The binder covers a mostly helical surface on a STAS/SEC14 domain-containing protein from Cytophagales, where aromatic and other hydrophobic side chains lie among charged ones. The binder is an antibody Fv, with one heavy and one light chain. All structures and binding effects described here come from computation, and none has been measured in a lab.

Target: MKYSSANIDIDSGYYQGDPSLYFRFKGKFTEETSRLSSRAWHEEMDNNPLKQYVFIWDCEDMTGFEISARKLWYEYMSLHKHQIDRVVVISGSILIRNAARVMLEFFGLHSTVVKSREKFAEIKEMEGV

Starting design: VH: EVQLQQSGPELEKPGASVKISCKASGYDFTMYAMNWVKQSNGKSLEWIGNIISLFDMISYNQKFKGRATLTVDKSSSTAYMQLKSLTSEDSAVYYCARYSSKPSKTDYWGQGTTLTVSS VL: DIQMTQSPASLSASVGETVTITCRASKNAYGLLAWYQQKQGKSPQLLVYNANNLDEGVPSRFSGSGSGTQFSLKINSLQPEDFGSYYCQHYTVLSTTFGGGTKLEIK

Predicted starting complex, target first:
């Protein structure tokens, strides 16, 4: 799948041999952005009910979020929890990484944090060896 | 030994308010959601809302929004449900119930609090 | 905005019989469905979560099944202690909806 908007891009692909959804957050994550983009990846996962996905959250260009946007996002993730193998969080902010780790743990989702998009690319290249 | 101990029975008049407590013990209170459920006539179960104290995240059933208020006191591991502008239709048994996400289930219920609203 | 339709509303059966209670969701429940037993004067007790997982300590004569919009609770070889009310529930971390209930009575 592919979804593109002013504040989020979503692309399907592979990570470490597993199907993945790559979420690039850009600017403020609003309730409207959350609602509209969640329909796209929700449909992708509904159309592939036996597929397990790695979620990759690229938060490097995220400047903020509305509480209602985050709440709606996790509601959709809760419906698809059985299809989410793990979440990789890319952020240079220790606050964002820690907040995401705690929230994901509460929702019963496994997470890994990565300090930058550059570091994520290095990890991906090492996989090829 | 998870326990949810609710406050005792309430008798109120129409137009009044009530606040029911649910004291949790035996687990990390902030790591679970607390749901509130109304049971009318010993049969119908209706969800009122829930609260996740760790994130100050509160959700309401639209039917109760504006009349019900969910709060917590983290220091005493106690959840509260306040219901205002009472009518006789609010006469029911009210439960608190803990939600776990590992695995996803509602695993423990309080003993219930009976509210009687009579004119 | 999911609605749960539970049937039957009441059921009479004898000890040793097998009964089935059904629950229909107005849209895909994603397997996030629980079953509860409630004895008169008591709080609900969890039997099954995530459609088909038996909760710890629940007798193996109980089983849940279903997916999508159709779900069932089966009770094999009814025992005297199984009489009471039964409820299905669709749930997420942020919301929940209950079925209308089934009263199971001894014949």
């Amino acid at each position: 799948m592919k979804y593109s908007s002013a504040n989020i891009d979503i692309d399907s692909g592979y990570y470490q041999g597993d199907p993945s959804l790559y979420f690039r957050f850009k600017g403020k994550f609003t309730e409207e952005t959350s609602r509209l983009s969640s329909r796209a990846w929700h449909e992708e996962m509904d159309n592939n009910p036996l597929k397990q996905y790695v979620f990759i959250w690229d938060c490097e260009d995220m400047t903020g979020f509305e509480i209602s946007a985050r709440k709606l996002w996790y509601e959709y993730m809760s419906l698809h929890k059985h299809q989410i193998d793990r979440v990789v969080v890319i952020s240079g902010s220790i606050l964002i990484r820690n907040a995401a780790r705690v929230m994901l743990e509460f929702f019963g989702l496994h997470s890994t944090v990565v300090k930058s998009r550059e570091k994520f690319a290095e990890i991906k290249e090492m996989e090829g060896v | 030994e998870v326990q949810l101990q609710q406050s005792g029975p309430e008798l109120e008049k129409p137009g009044a308010s009530v606040k029911i407590s649910c004291k949790a013990s035996g687990y990390d209170f902030t790591m679970y959601a607390m749901n509130w459920v109304k049971q009318s006539n010993g049969k119908s179960l209706e969800w009122i809302g829930n609260i996740i104290s760790l994130f100050d995240m509160i959700s309401y059933n639209q039917k109760f929004k504006g009349r019900a208020t969910l709060t917590v006191d983290k220091s005493s591991s106690t959840a509260y449900m306040q219901l205002k502008s009472l009518t006789s239709e609010d006469s029911a048994v009210y439960y608190c119930a803990r939600y776990s996400s590992k695995p996803s289930k509602t695993d423990y219920w309080g003993q219930g609090t009976t509210l009687t609203v009579s004119s | 905005d999911i609605q749960m339709t539970q049937s039957p509303a009441s059921l009479s059966a004898s000890v040793g019989e097998t009964v089935t209670i059904t629950c229909r969701a107005s849209k895909n429940a994603y397997g996030l469905l629980a079953w509860y037993q409630q004895k008169q004067g008591k709080s609900p007790q969890l039997l099954v979560y995530n459609a088909n997982n038996l909760d710890e300590g629940v007798p193996s004569r109980f089983s849940g099944s279903g997916s999508g919009t159709q779900f069932s609770l089966k009770i094999n070889s009814l025992q005297p202690e199984d009489f009471g009310s039964y409820y299905c529930q669709h749930y997420t971390v942020l919301s929940t909806t209950f079925g209308g209930g089934t009263k199971l009575e001894i014949k």

Numbering runs sequentially along each chain. Binder residues are marked heavy or light, and unmarked residues belong to the target. Each variant is built on and compared with the working design, the best so far.

Q: Heavy Tyr32 grazes Phe106, and light Val93 rests on Phe107. Light Tyr30 lies against His42, Asp46, Leu79 and His80, hydrogen bonding to the first two. Would heavy Tyr32Arg, light Tyr30Ser and light Val93Ser hurt binding?

A: Yes, they are predicted to hurt badly, and no reliable pose emerges. The small serines probably cannot fill the space of a ring and a branched hydrophobic group. The starting design stays.

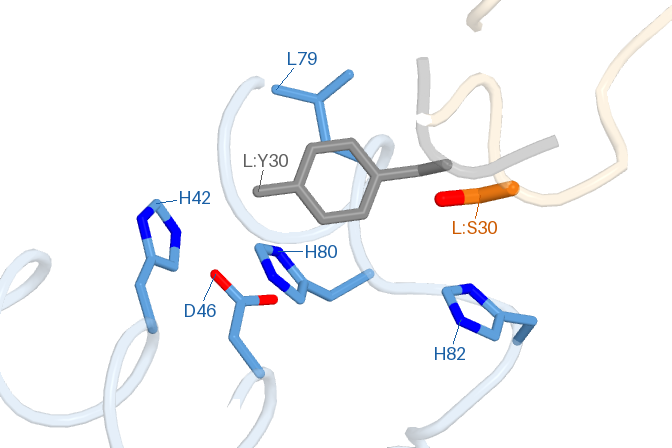
Light Tyr30Ser near His42, Asp46, Leu79 and His80, with the old side chain gray, the new one orange and target residues blue. Each close-up shows one of several predicted models, with close polar atoms joined by dashes; only those that persist from model to model count as bonds in the text.

Q: Heavy Asp28 has no lasting contact, and heavy Ile58 hydrogen bonds to Lys71 through its backbone. Heavy Lys102, in CDR-H3, touches Gly108 and holds Glu105 by a salt bridge and a hydrogen bond. How do heavy Asp28Thr, Ile58Val and Lys102Ala affect affinity?

A: Predicted affinity increases, making this the working design. Heavy Val58 keeps the backbone bond, while heavy Ala102 only brushes Phe106, Phe107 and Gly108. Heavy Ser101 and light Ser95 each lose a hydrogen bond, but heavy Phe55 and Met57 now reach Tyr74, and the methionine also meets Arg70. That packing may outweigh the salt bridge, since exposed ion pairs often contribute little.

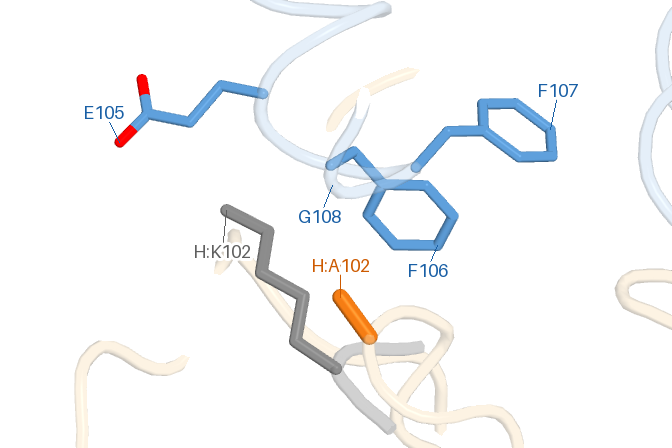
Heavy Lys102Ala beside Glu105, Phe106, Phe107 and Gly108.

Q: Heavy Phe55, in CDR-H2, nestles against Tyr74, Met103 and Phe106. Heavy Ser101 contacts Phe106, and light Ser95 skims Glu75. What is the binding outcome of heavy Phe55Leu, heavy Ser101Ile and light Ser95Pro?

A: A large predicted reduction, with no dependable pose. Leucine may fit the aromatic cluster poorly, isoleucine may crowd it, or proline may distort CDR-L3.

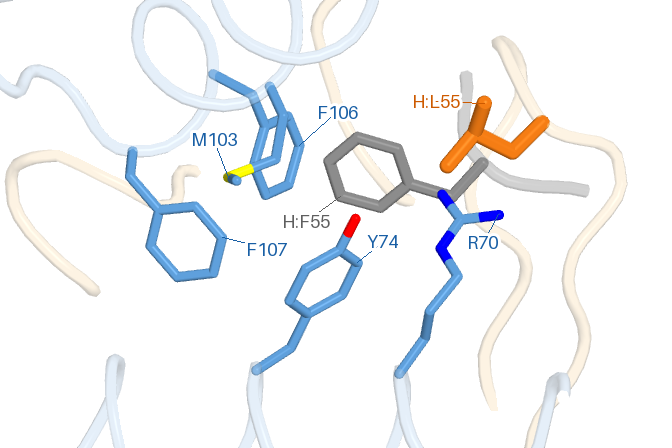
Heavy Phe55Leu overlaid on the earlier pose, with Tyr74, Met103 and Phe106.

Q: Heavy Met31 lies on Glu105 and Phe106, heavy Val58 bonds to Lys71, and light Tyr30 bonds to His42 and Asp46. Is the variant with heavy Met31Leu, heavy Val58Phe and light Tyr30His a stronger binder than the working design?

A: No, it is modelled as far weaker. Heavy Phe58 keeps the backbone bond. Light His30 retains Asp46, Leu79 and His80 but loses His42. Heavy Leu31 hardly reaches Phe106, and heavy Leu54 slips off it. Despite new contacts at Val102 and Leu79, the shorter side chains seem to leave both ends of the site less covered.

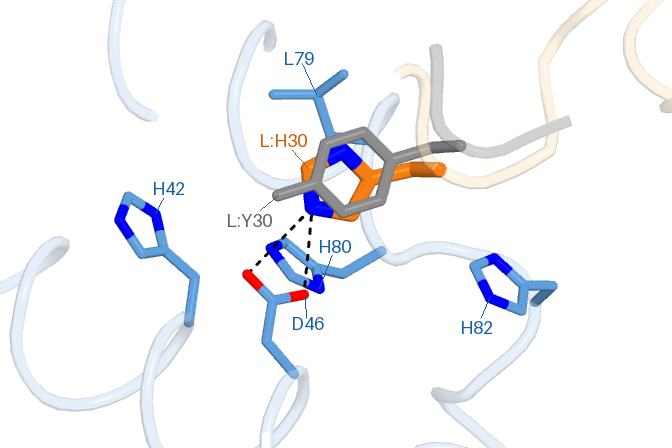
Light Tyr30His with His42, Asp46, Leu79 and His80.

Q: Heavy Ser59 grazes Lys71, and light Tyr30 sits by His42 and Asp46. Light Val93 contacts Tyr74, Ser78, Phe106 and Phe107, with a backbone bond to Ser78. Are heavy Ser59Trp, light Tyr30Arg and light Val93Ile enhancing, neutral or detrimental?

A: Strongly detrimental, by prediction. Heavy Trp59 leans on Lys71, but light Arg30 merely brushes His82 and forms no salt bridge with Asp46. Light Ile93 keeps only Phe107, and light Thr92 lets go of Glu75. The bulkier residues may keep the light chain from seating.

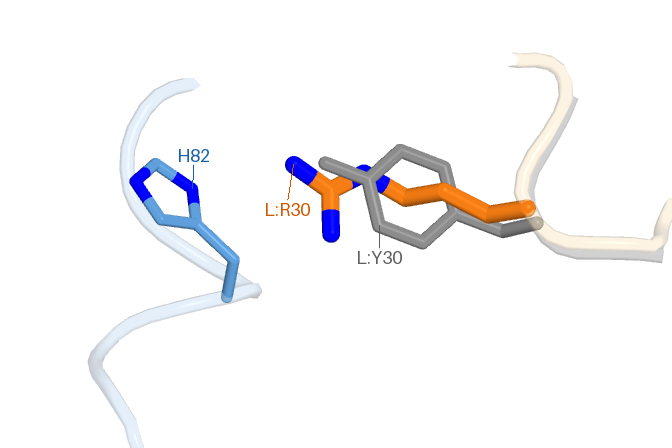
Light Tyr30Arg near His82, with the old binder overlaid on the new pose.

Q: Heavy Leu54 covers Val102 and Phe106, heavy Ser59 skims Lys71, and light Leu32 rests on Leu79. True or false: would heavy Leu54Arg, heavy Ser59Phe and light Leu32Phe boost affinity?

A: False; computed affinity falls sharply, and no pose can be trusted. Arginine brings charge to a greasy patch, and the two new rings may lack room.

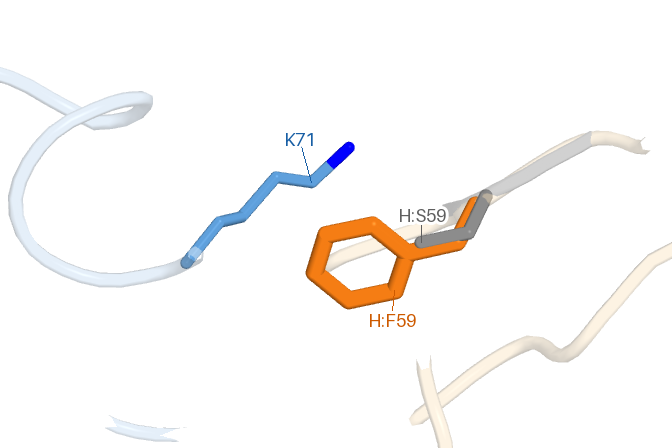
Heavy Ser59Phe beside Lys71, overlaid on the earlier pose.

Q: Heavy Ile52 touches Phe106, heavy Met57 stretches along Arg70, Lys71 and Tyr74, and light Tyr30 spans His42, Asp46, Leu79 and His80. Would heavy Ile52Gln, heavy Met57Leu and light Tyr30Asn hurt binding?

A: Yes, a severe loss is expected, and the binder finds no convincing placement. Two polar amides replace side chains that packed against the target, plausibly at the cost of buried hydrophobic surface.

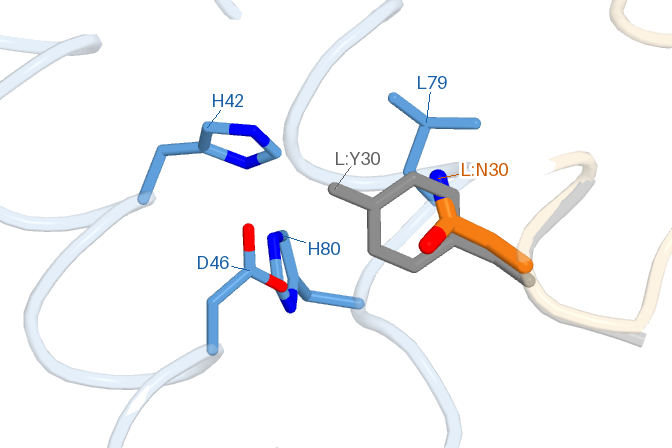
Light Tyr30Asn overlaid on the earlier pose, with His42, Asp46, Leu79 and His80.

Q: Heavy Ser101 contacts Phe106, heavy Ser104 just reaches Lys81, and light Thr96 has no steady partner. How do heavy Ser101Ala, heavy Ser104Asn and light Thr96Ser affect affinity?

A: Predicted affinity increases, and the working design takes all three. Heavy Ala101 sits against both Phe106 and Phe107, and its backbone bonds to Lys81. The other two gain no contacts. A methyl group probably suits these rings better than a hydroxyl, though that mutation is not tested alone.

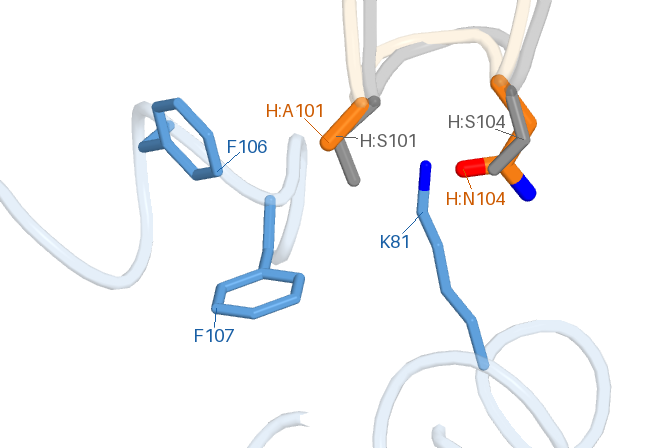
Heavy Ser101Ala and Ser104Asn with Lys81, Phe106 and Phe107.

Q: Heavy Ala101 adjoins Phe106 and Phe107, light Tyr30 hydrogen bonds to Asp46, and light Leu94 lies along Lys71. What is the binding outcome of heavy Ala101Val, light Tyr30Phe and light Leu94Ile?

A: A steep predicted reduction, without a credible pose. Phenylalanine lacks the hydroxyl that Asp46 can accept a bond from. Valine, like isoleucine earlier, may also be too bulky at heavy position 101.

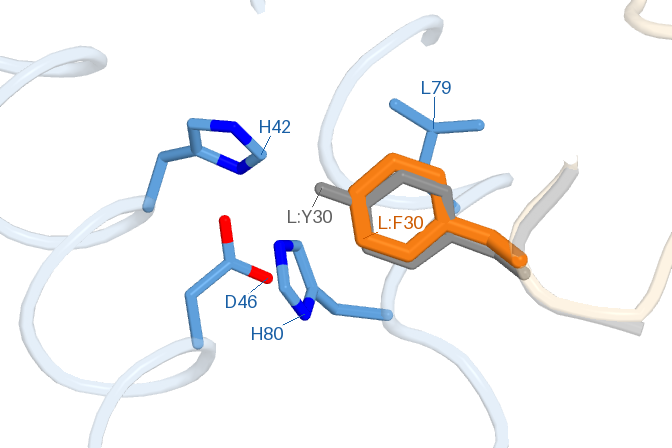
Light Tyr30Phe overlaid on the earlier pose, with His42, Asp46, Leu79 and His80.

Q: Heavy Met57 contacts Arg70, Lys71 and Tyr74. Heavy Ala102 brushes Lys81, Phe106, Phe107 and Gly108, and light Leu94 touches Lys71. Do heavy Met57Ile, heavy Ala102Phe and light Leu94Lys make a stronger binder?

A: No, a much weaker one in the model, with no settled pose. The new lysine may repel Lys71, and isoleucine, like leucine, may lack methionine's flexible reach.

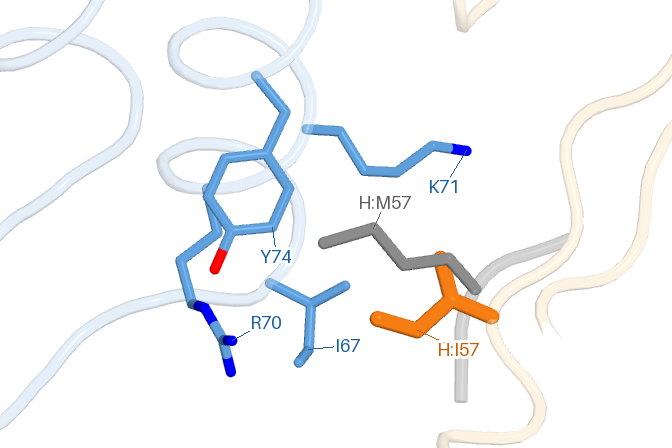
Heavy Met57Ile overlaid on the earlier pose, with Arg70, Lys71 and Tyr74.

Q: Heavy Val58 and light Leu94 both meet Lys71, while light Leu32 meets Leu79. Are heavy Val58Thr, light Leu32Ile and light Leu94Ile enhancing, neutral or detrimental?

A: Markedly detrimental, as computed. The binder adopts a different pose: light Ile94 lands on Phe106, heavy Thr58 grazes it, and light Ile32 loses contact. The contacts do not explain why such modest changes move it.

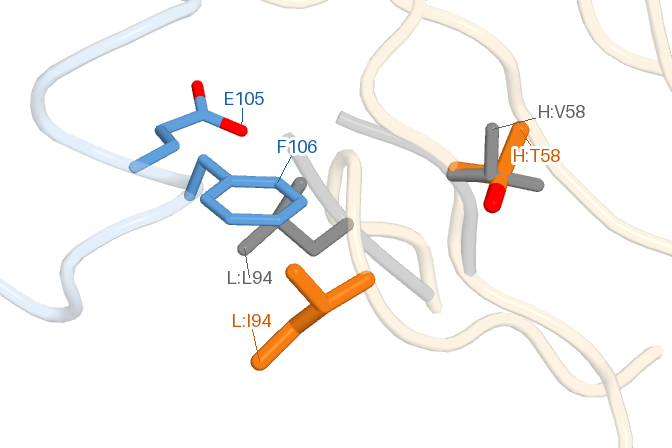
Light Leu94Ile and heavy Val58Thr near Glu105 and Phe106, with the old binder overlaid on the new pose.

Q: Heavy Leu54 covers Val102 and Phe106, heavy Ser59 now hydrogen bonds to Lys71, and heavy Ala102 skims Lys81 and Phe106 through Gly108. True or false: would heavy Leu54Tyr, Ser59Gly and Ala102Met boost affinity?

A: False; predicted affinity drops a long way. Heavy Tyr54 keeps only Val102, heavy Gly59 loses the bond, and heavy Met102 settles on Gly108. Heavy Phe55 and Met57 leave Tyr74 and pick up Val102 and Met103 respectively, and the former also loses Phe107. Weaker aromatic packing is a likely cause.

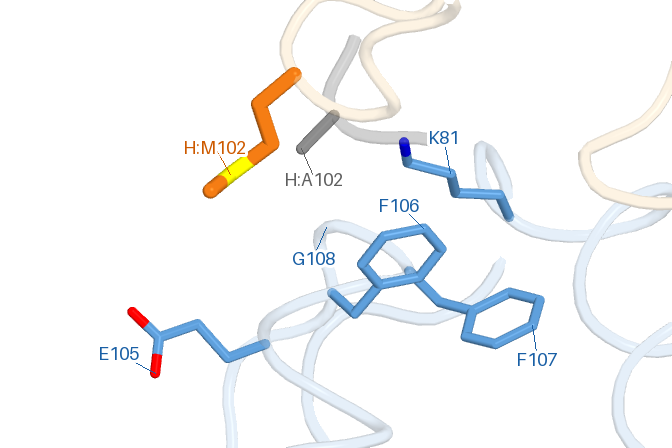
Heavy Ala102Met with Lys81, Glu105, Phe106, Phe107 and Gly108.

Q: Heavy Pro103 and Asn104 only graze Lys81, and light Asn53 makes no lasting contact. Would heavy Pro103Arg, heavy Asn104Gln and light Asn53Thr hurt binding?

A: No, they are predicted to help, and all three join the working design. Heavy Gln104 lies against Lys81 and hydrogen bonds to the Ser78 backbone, perhaps thanks to its extra length. The other two add no contacts. Heavy Phe55 gains a backbone bond to Arg70, while heavy Ser59 loses its bond to Lys71, which therefore seems dispensable.

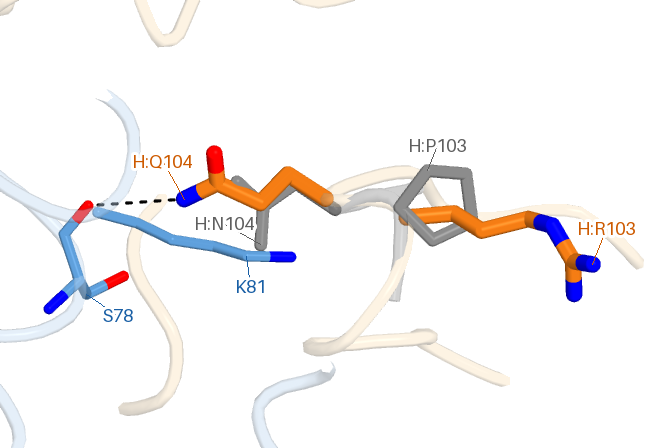
Heavy Asn104Gln and Pro103Arg with Ser78 and Lys81.

Q: Heavy Ser59 brushes Lys71, light Tyr30 bonds to Asp46, and light Leu32 rests on Leu79. How do heavy Ser59Gly, light Tyr30Asp and light Leu32Ile affect affinity?

A: Predicted affinity decreases. Light Ile32 keeps Leu79, but heavy Gly59 loses contact, and heavy Phe55 gives up Phe107 and its bond to Arg70. Light Asp30 puts a negative charge near Asp46, so repulsion probably compounds the loss of the ring.

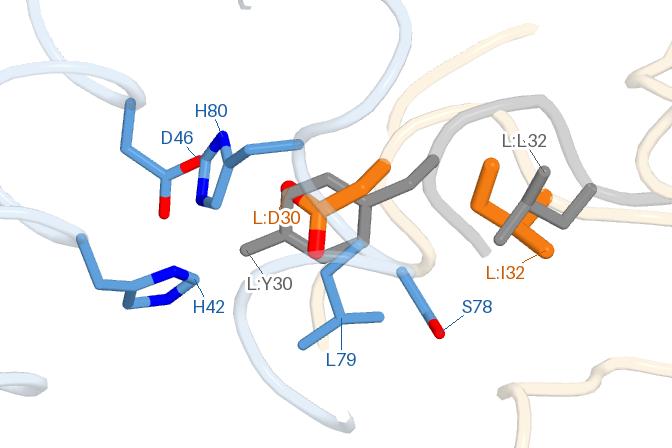
Light Tyr30Asp and Leu32Ile with His42, Asp46, Ser78, Leu79 and His80.

The best design overall carries heavy Asp28Thr, Ile58Val, Ser101Ala, Lys102Ala, Pro103Arg and Ser104Gln, plus light Asn53Thr and Thr96Ser. It has a confidently modelled interface and is predicted to bind far better than the starting design.

Final design: VH: EVQLQQSGPELEKPGASVKISCKASGYTFTMYAMNWVKQSNGKSLEWIGNIISLFDMVSYNQKFKGRATLTVDKSSSTAYMQLKSLTSEDSAVYYCARYSAARQKTDYWGQGTTLTVSS VL: DIQMTQSPASLSASVGETVTITCRASKNAYGLLAWYQQKQGKSPQLLVYNANTLDEGVPSRFSGSGSGTQFSLKINSLQPEDFGSYYCQHYTVLSSTFGGGTKLEIK

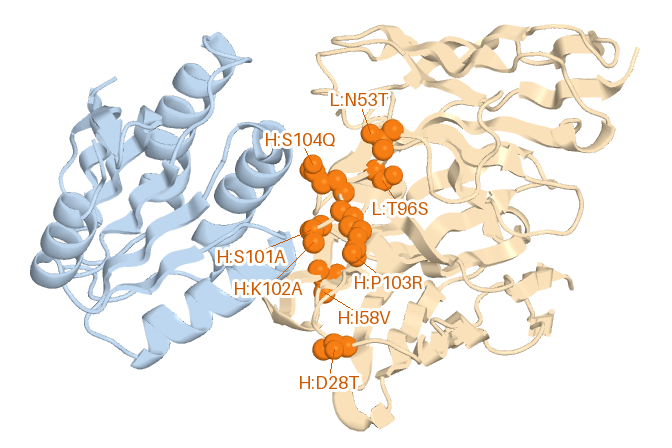
The final complex, with the target pale blue, the binder pale orange and side chains that differ from the start as orange spheres.

Because mutations always come in threes, lessons about single positions are inferences. The predictions favor close hydrophobic cover over Tyr74, Val102, Met103, Phe106 and Phe107, supplied by heavy Met31, Ile52, Leu54, Phe55 and Met57 and light Val93. They favor tyrosine at light position 30, offering a ring to His42, Leu79 and His80 and a hydroxyl to Asp46; every variant replacing it fares worse.

In CDR-H3, the predictions favor alanines at heavy positions 101 and 102, tucked beside the target's phenylalanines, and glutamine at heavy 104, reaching Ser78 and Lys81. Light Leu32 on Leu79, light Leu94 on Lys71 and light Thr92 bonding to Glu75 complete the fit, while a salt bridge to Glu105 appears unnecessary. They disfavor bulk at heavy positions 59, 101 and 102, polar groups on the hydrophobic patch, and like charges beside Asp46 or Lys71.